# Reading a nanobody interface on YoeB, mutation by mutation

Let's begin with a tyrosine, the very last residue of the bacterial endoribonuclease YoeB. YoeB is our target, and that tyrosine belongs to the patch of strands and loops where we are fitting a nanobody.

Here is the target: MNKIFSDVAWQHYLYWQSEDKKILKKVNELLRDIDRNGNEGLGKPEPLKNELSGYWSRRITDVHRLIYSIDNDNIYIASCRGHY

And here is the starting binder: EVQLVESGGGVVQPGGSLRLSCAASGFTFRFYPMYWYRQAAGIERELIAYIAVNGSIKYVDSVKGRFTISRDNSENTMYLQMNSLRAEDTGLYYCARTDVLDIIRGGSPDFFDHWGQGTLVTVSS

Every structure and every effect on binding here is computed, and none is measured. Residues are numbered sequentially along each chain, without an antibody scheme. Mutations are always in the binder, and each trial is built on and compared with the incumbent, the best design so far.

## Trial 1: F29L

F29L ranks lower than the starting design, which stays our incumbent. Neither residue at this CDR1 position keeps a contact with the target, and the binder's R30 even gains a hydrogen bond to target S69. The contacts don't explain the loss; perhaps the phenylalanine supports the loop from within.

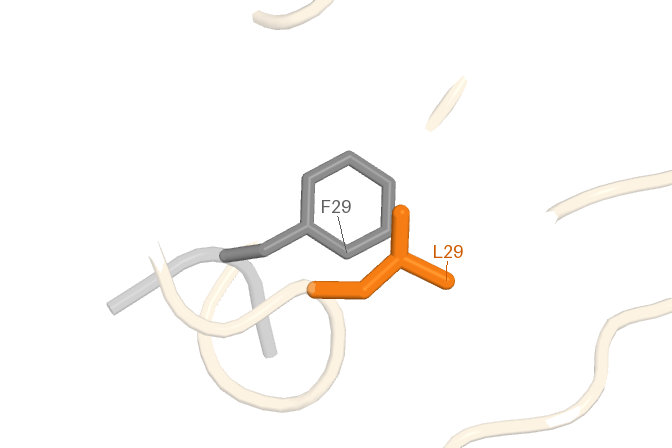
F29L is shown with the old side chain in gray and the new in orange; target residues, blue in the close-ups, are too distant to appear here. In every panel, a dashed line is a polar contact in that particular model; some don't hold up in repeat predictions, and the text doesn't count them.

## Trial 2: F27R and Y50V

With F27R and Y50V, predicted affinity is lower. Position 27, in CDR1, makes no lasting contact either way. In CDR2, Y50 rests against target N50 and E51, whereas valine only grazes E51, and the binder's Y35 loses E51 too. Valine may be too short, though the arginine could share the blame.

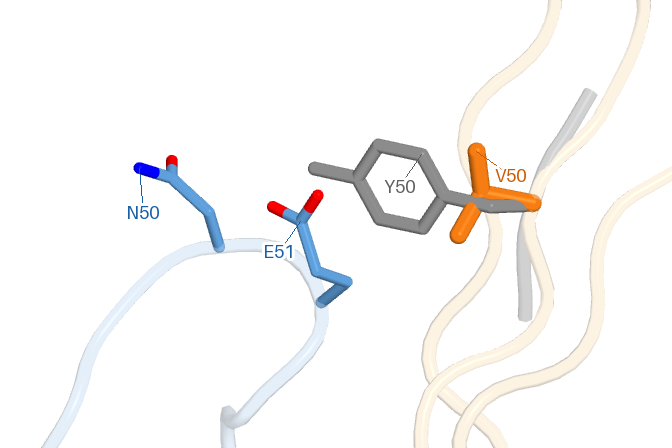
Y50V is shown beside target N50 and E51.

## Trial 3: N54L and G106L

N54L with G106L scores far below the incumbent. In CDR2, N54 lies against target S53 and G54, with a backbone-to-backbone hydrogen bond to S53, while G106 in CDR3 has no stable partner. The variant cannot be placed reliably. Asparagine and glycine both allow backbone shapes that leucine resists, so either loop might be distorted.

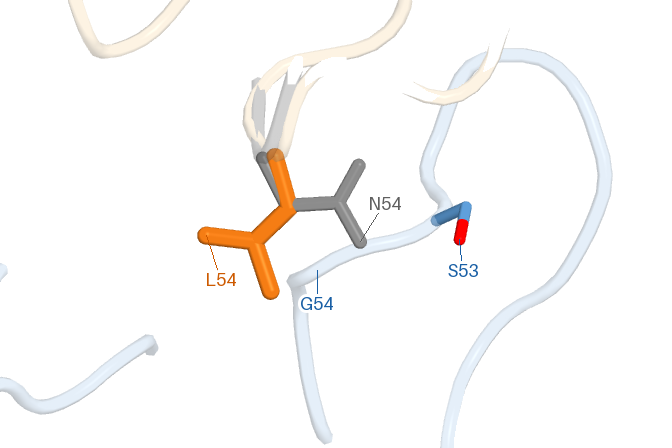
N54L appears with target S53 and G54.

## Trial 4: I104L

I104L ranks higher and becomes the incumbent. In CDR3, the isoleucine meets target L52, I67 and Y84, our terminal tyrosine. Leucine keeps these partners and also reaches target L48, while binder R30 gains a hydrogen bond to target S69. Notice that the two side chains are the same size. Moving the branch away from the backbone plausibly fits this hydrophobic patch better.

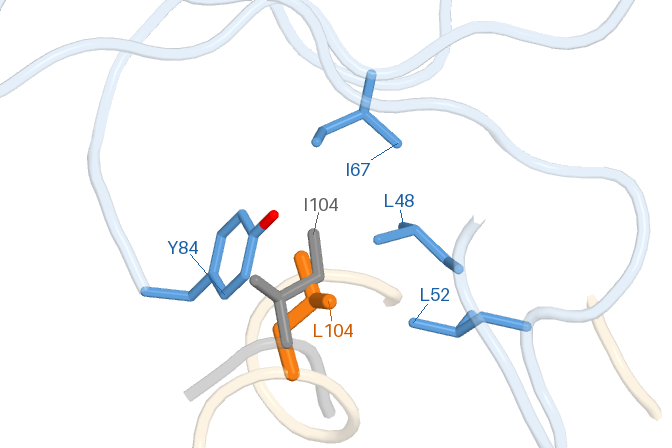
I104L is drawn among target L48, L52, I67 and Y84.

## Trial 5: F31V

F31V comes out behind in the prediction. Consider how much this CDR1 phenylalanine touches: target I4, F5, S6, Y76, I77 and A78, plus a backbone hydrogen bond to Y55. Valine retains only that bond and the Y76 contact, and binder R30 loses its bond to target S69. The small side chain probably leaves a largely nonpolar surface uncovered.

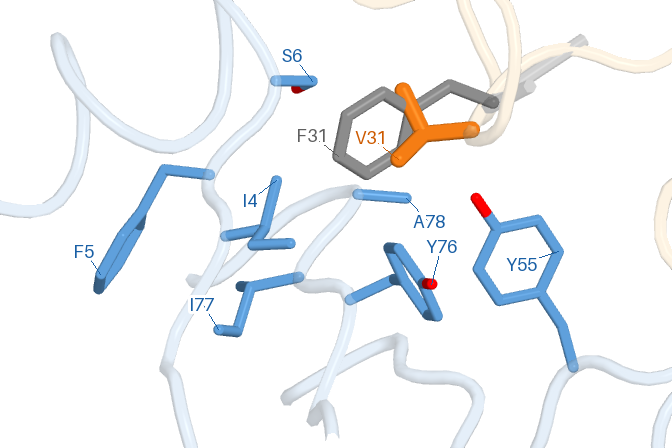
F31V is shown with target I4, F5, S6, Y55, Y76, I77 and A78.

## Trial 6: Y35N and I57T

Together, Y35N and I57T score above the incumbent, and both are carried forward. In CDR1, Y35 leans on target E51; asparagine gives that up, and binder A52 loses E51 as well. Position 57, in CDR2, has no persistent contact before or after. So the contacts offer no reason for the gain, and we can't credit either mutation alone.

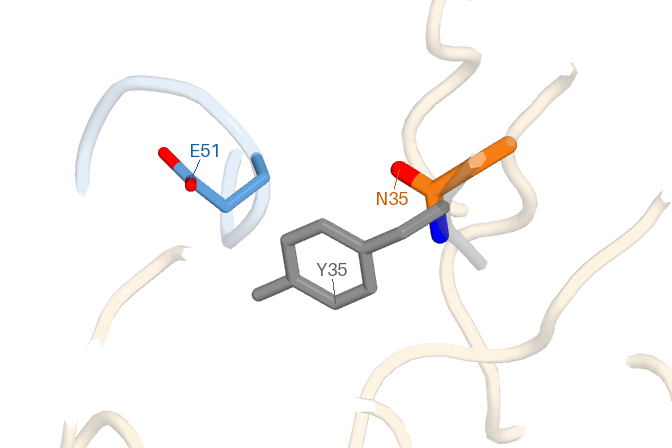
Y35N appears beside target E51.

## Trial 7: R30Y and F31L

For R30Y with F31L, predicted affinity is far lower. In the incumbent's CDR1, R30 lies against target Y76 and hydrogen-bonds to S69 and the backbone of I70, while binder F31 covers its broad patch. The variant has no dependable arrangement on the target. Losing the arginine's polar tip, the phenylalanine's ring or both could be responsible.

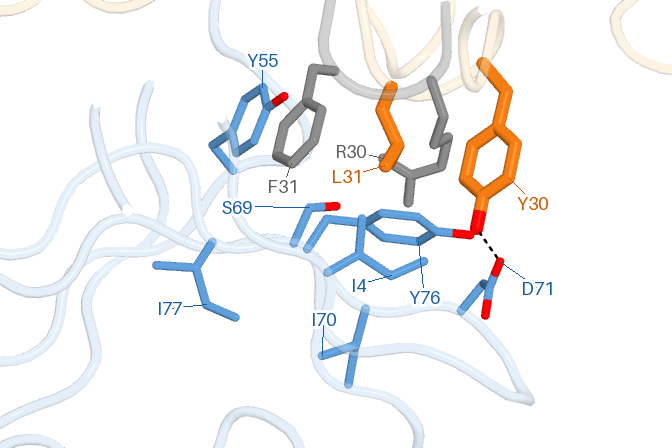
R30Y and F31L are drawn with target I4, Y55, S69, I70, D71, Y76 and I77.

## Trial 8: N54Y and L104F

N54Y plus L104F ranks far lower. Tyrosine gives up the asparagine's fit against target S53 and G54, merely brushing G54, S69 and I70. Phenylalanine keeps target L52, I67 and Y84 and adds A78 and S79. Elsewhere contacts come and go: binder R105 gains target V8, for instance, and binder P33 loses target E51. The larger rings may unsettle the fit, even though one of them touches more of the target.

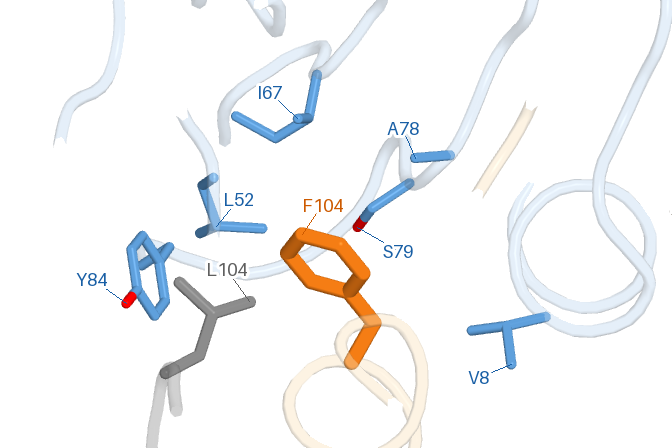
L104F is shown with target V8, L52, I67, A78, S79 and Y84, with the old binder overlaid on the new pose.

## Trial 9: F31E

F31E comes out far behind in the prediction. The ring's contacts around target I4 and Y76 give way to a complex too uncertain to interpret. Burying a carboxylate against mostly nonpolar groups is costly, which may be why glutamate fares worse than valine.

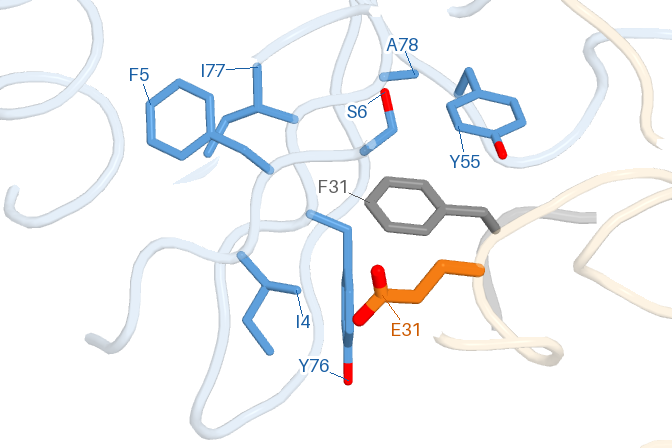
F31E appears with target I4, F5, S6, Y55, Y76, I77 and A78.

## Trial 10: P33D

P33D scores far below the incumbent. This CDR1 proline sits against target E51, and the aspartate variant finds no convincing placement. Two explanations are plausible: the loop loses proline's rigidity, and a negative charge arrives beside a glutamate.

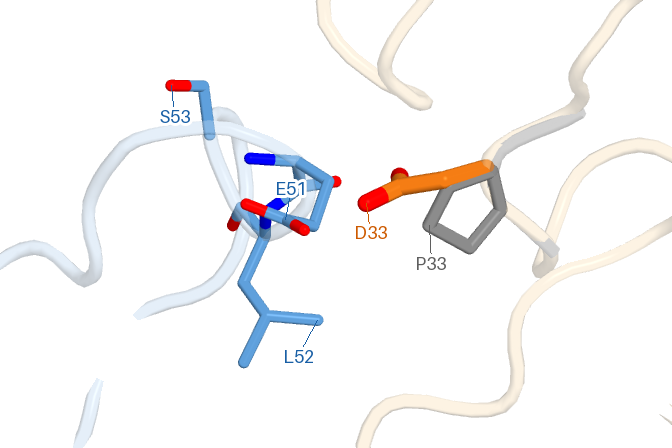
P33D is overlaid on the earlier design's pose, beside target E51, L52 and S53.

## Trial 11: P33A and V53Y

Combine P33A with V53Y, and predicted affinity is far lower. The incumbent has P33 on target E51, and V53, in CDR2, on target G54 and Y55. The variant's position is unresolved. Alanine is uncharged, so the loss of proline could be the thread shared with P33D, but a bulky tyrosine at 53 might suffice by itself.

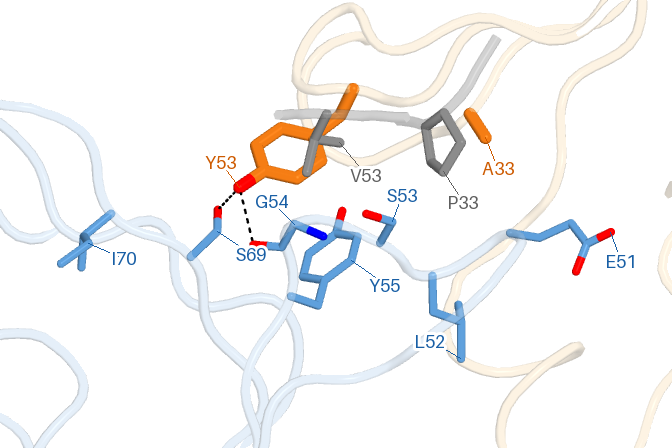
P33A and V53Y are shown with target E51 through Y55, S69 and I70.

## Trial 12: F31Y and Y50P

The pair F31Y and Y50P ranks far lower. It alters both the ring that covers target I4 and Y76 and the one that meets target N50 and E51, leaving no trustworthy pose. The added hydroxyl may be hard to bury, or proline may disrupt the CDR2 backbone. We can't separate the two.

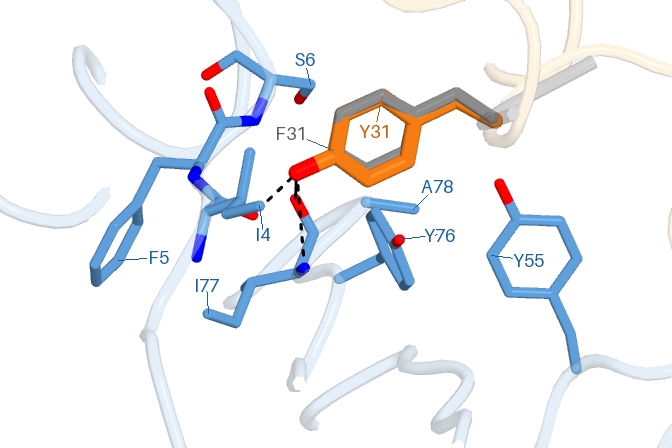
F31Y is drawn with target I4, F5, S6, Y55, Y76, I77 and A78.

## Trial 13: N35Y and I103L

N35Y with I103L comes out ahead in the prediction, giving us a new incumbent. The restored tyrosine regains target E51. In CDR3, leucine touches target L52 just as isoleucine does, and binder N54 picks up a hydrogen bond to target S53. Pairs that remove and restore Y35 have now both ranked higher, so its own contribution remains open.

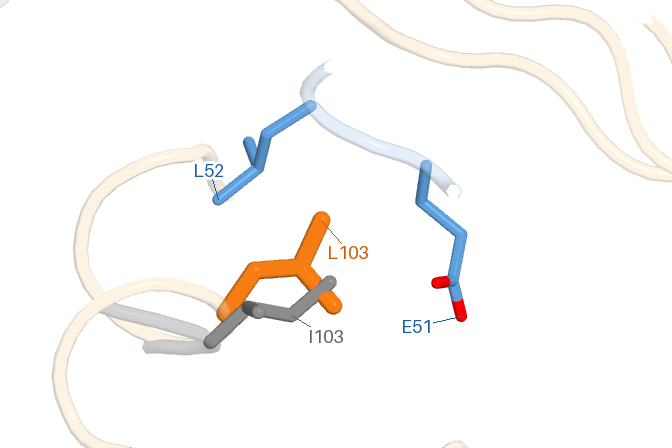
I103L appears beside target E51 and L52.

## Trial 14: F31H and A52V

F31H and A52V together score far below the incumbent. Histidine keeps only target Y76 and the backbone bond to Y55. In CDR2, valine adds target E51 to alanine's contact with S53, while binder P33 loses target E51 and binder Y50 loses target N50. The binder's R30 trades its bond to target S69 for a salt bridge with D71. The smaller, more polar ring at 31 is a likely contributor, since it sheds the same partners as in F31V.

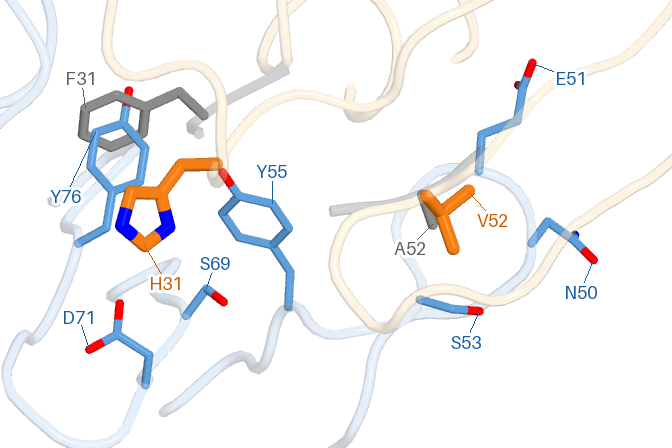
F31H and A52V are shown with target N50, E51, S53, Y55, S69, D71 and Y76.

## Trial 15: S56T and L101M

S56T with L101M ranks about level, and the incumbent stays. In CDR2, threonine settles against target S53, which serine only skims. In CDR3, methionine keeps leucine's partners, target V8 and Y84, and adds S79. Binder N54 loses its hydrogen bond to target S53, so small gains and losses may cancel.

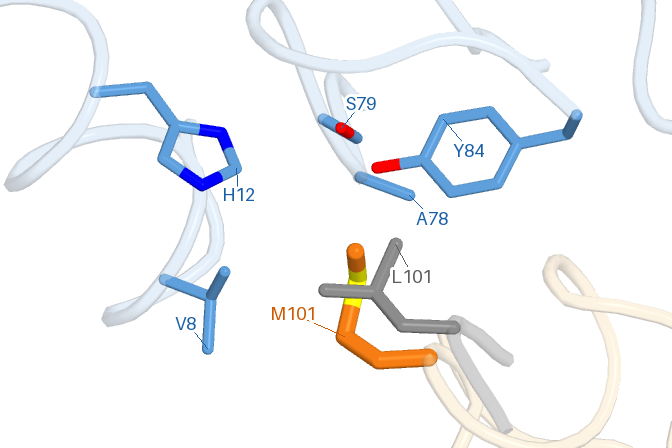
L101M is drawn with target V8, H12, A78, S79 and Y84.

## Trial 16: L101Y and L104D

L101Y and L104D come out far behind in the prediction. Aspartate abandons target L52, I67 and Y84, and position 101 moves from target V8 and Y84 to A78 and S79. The whole binder shifts: its T28 now meets target S6 and D7, while its R30 and N54 lose their hydrogen bonds. A charge facing the hydrophobic patch is a natural suspect, though the tyrosine may contribute.

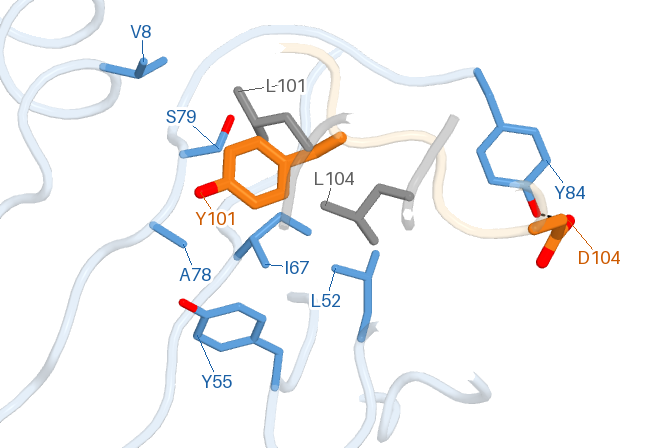
L101Y and L104D appear with target V8, L52, Y55, I67, A78, S79 and Y84.

## Trial 17: R30T

With R30T, predicted affinity is lower, so arginine stays. Threonine still touches target Y76 but makes no hydrogen bond to S69. Its hydroxyl presumably lacks the reach of arginine's long side chain.

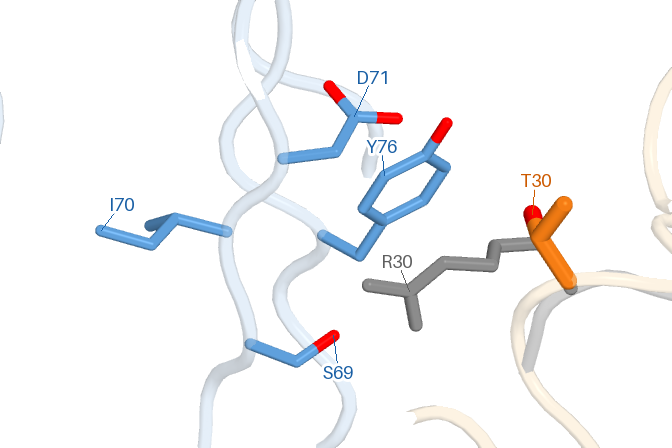
R30T is shown with target S69, I70, D71 and Y76.

## What YoeB wants from a binder

The best design overall comes from trial 13. It differs from the start by I57T, I103L and I104L, ranks far higher, and has a confidently predicted interface.

Here is its sequence: EVQLVESGGGVVQPGGSLRLSCAASGFTFRFYPMYWYRQAAGIERELIAYIAVNGSTKYVDSVKGRFTISRDNSENTMYLQMNSLRAEDTGLYYCARTDVLDLLRGGSPDFFDHWGQGTLVTVSS

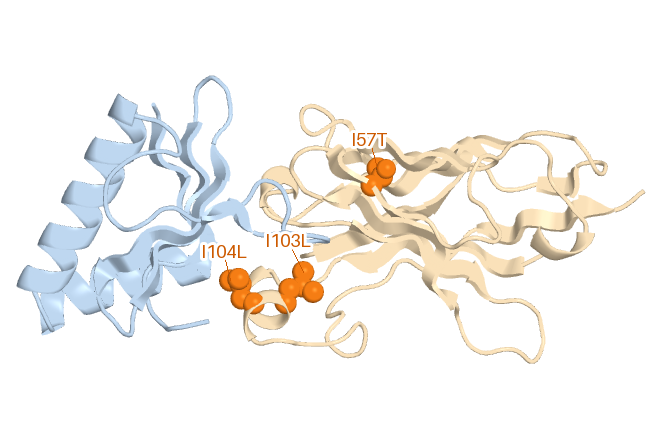
The final complex shows the target in pale blue and the binder in pale orange, with the side chains changed by I57T, I103L and I104L as orange spheres.

So what do the predictions favor? In CDR1, they favor phenylalanine at 31, spread across target I4 to S6 and Y76 to A78. Beside it they prefer arginine at 30, long enough to reach target S69, and proline at 33 against target E51.

In CDR3, they favor leucine at 104 against target L52, I67 and Y84, the only gain traced to a single mutation. Leucines at 101 and 103 extend that nonpolar face. In CDR2, the preferred design keeps tyrosine at 50 on target N50 and E51, and compact residues at 52 to 54 along target S53 to Y55, though that evidence comes from paired mutations.

They argue against a small or charged residue at 31, a short one at 30 and aspartate at 33. More tentatively, they disfavor bulky replacements at 53 and 54, and a charge or a large ring at 104.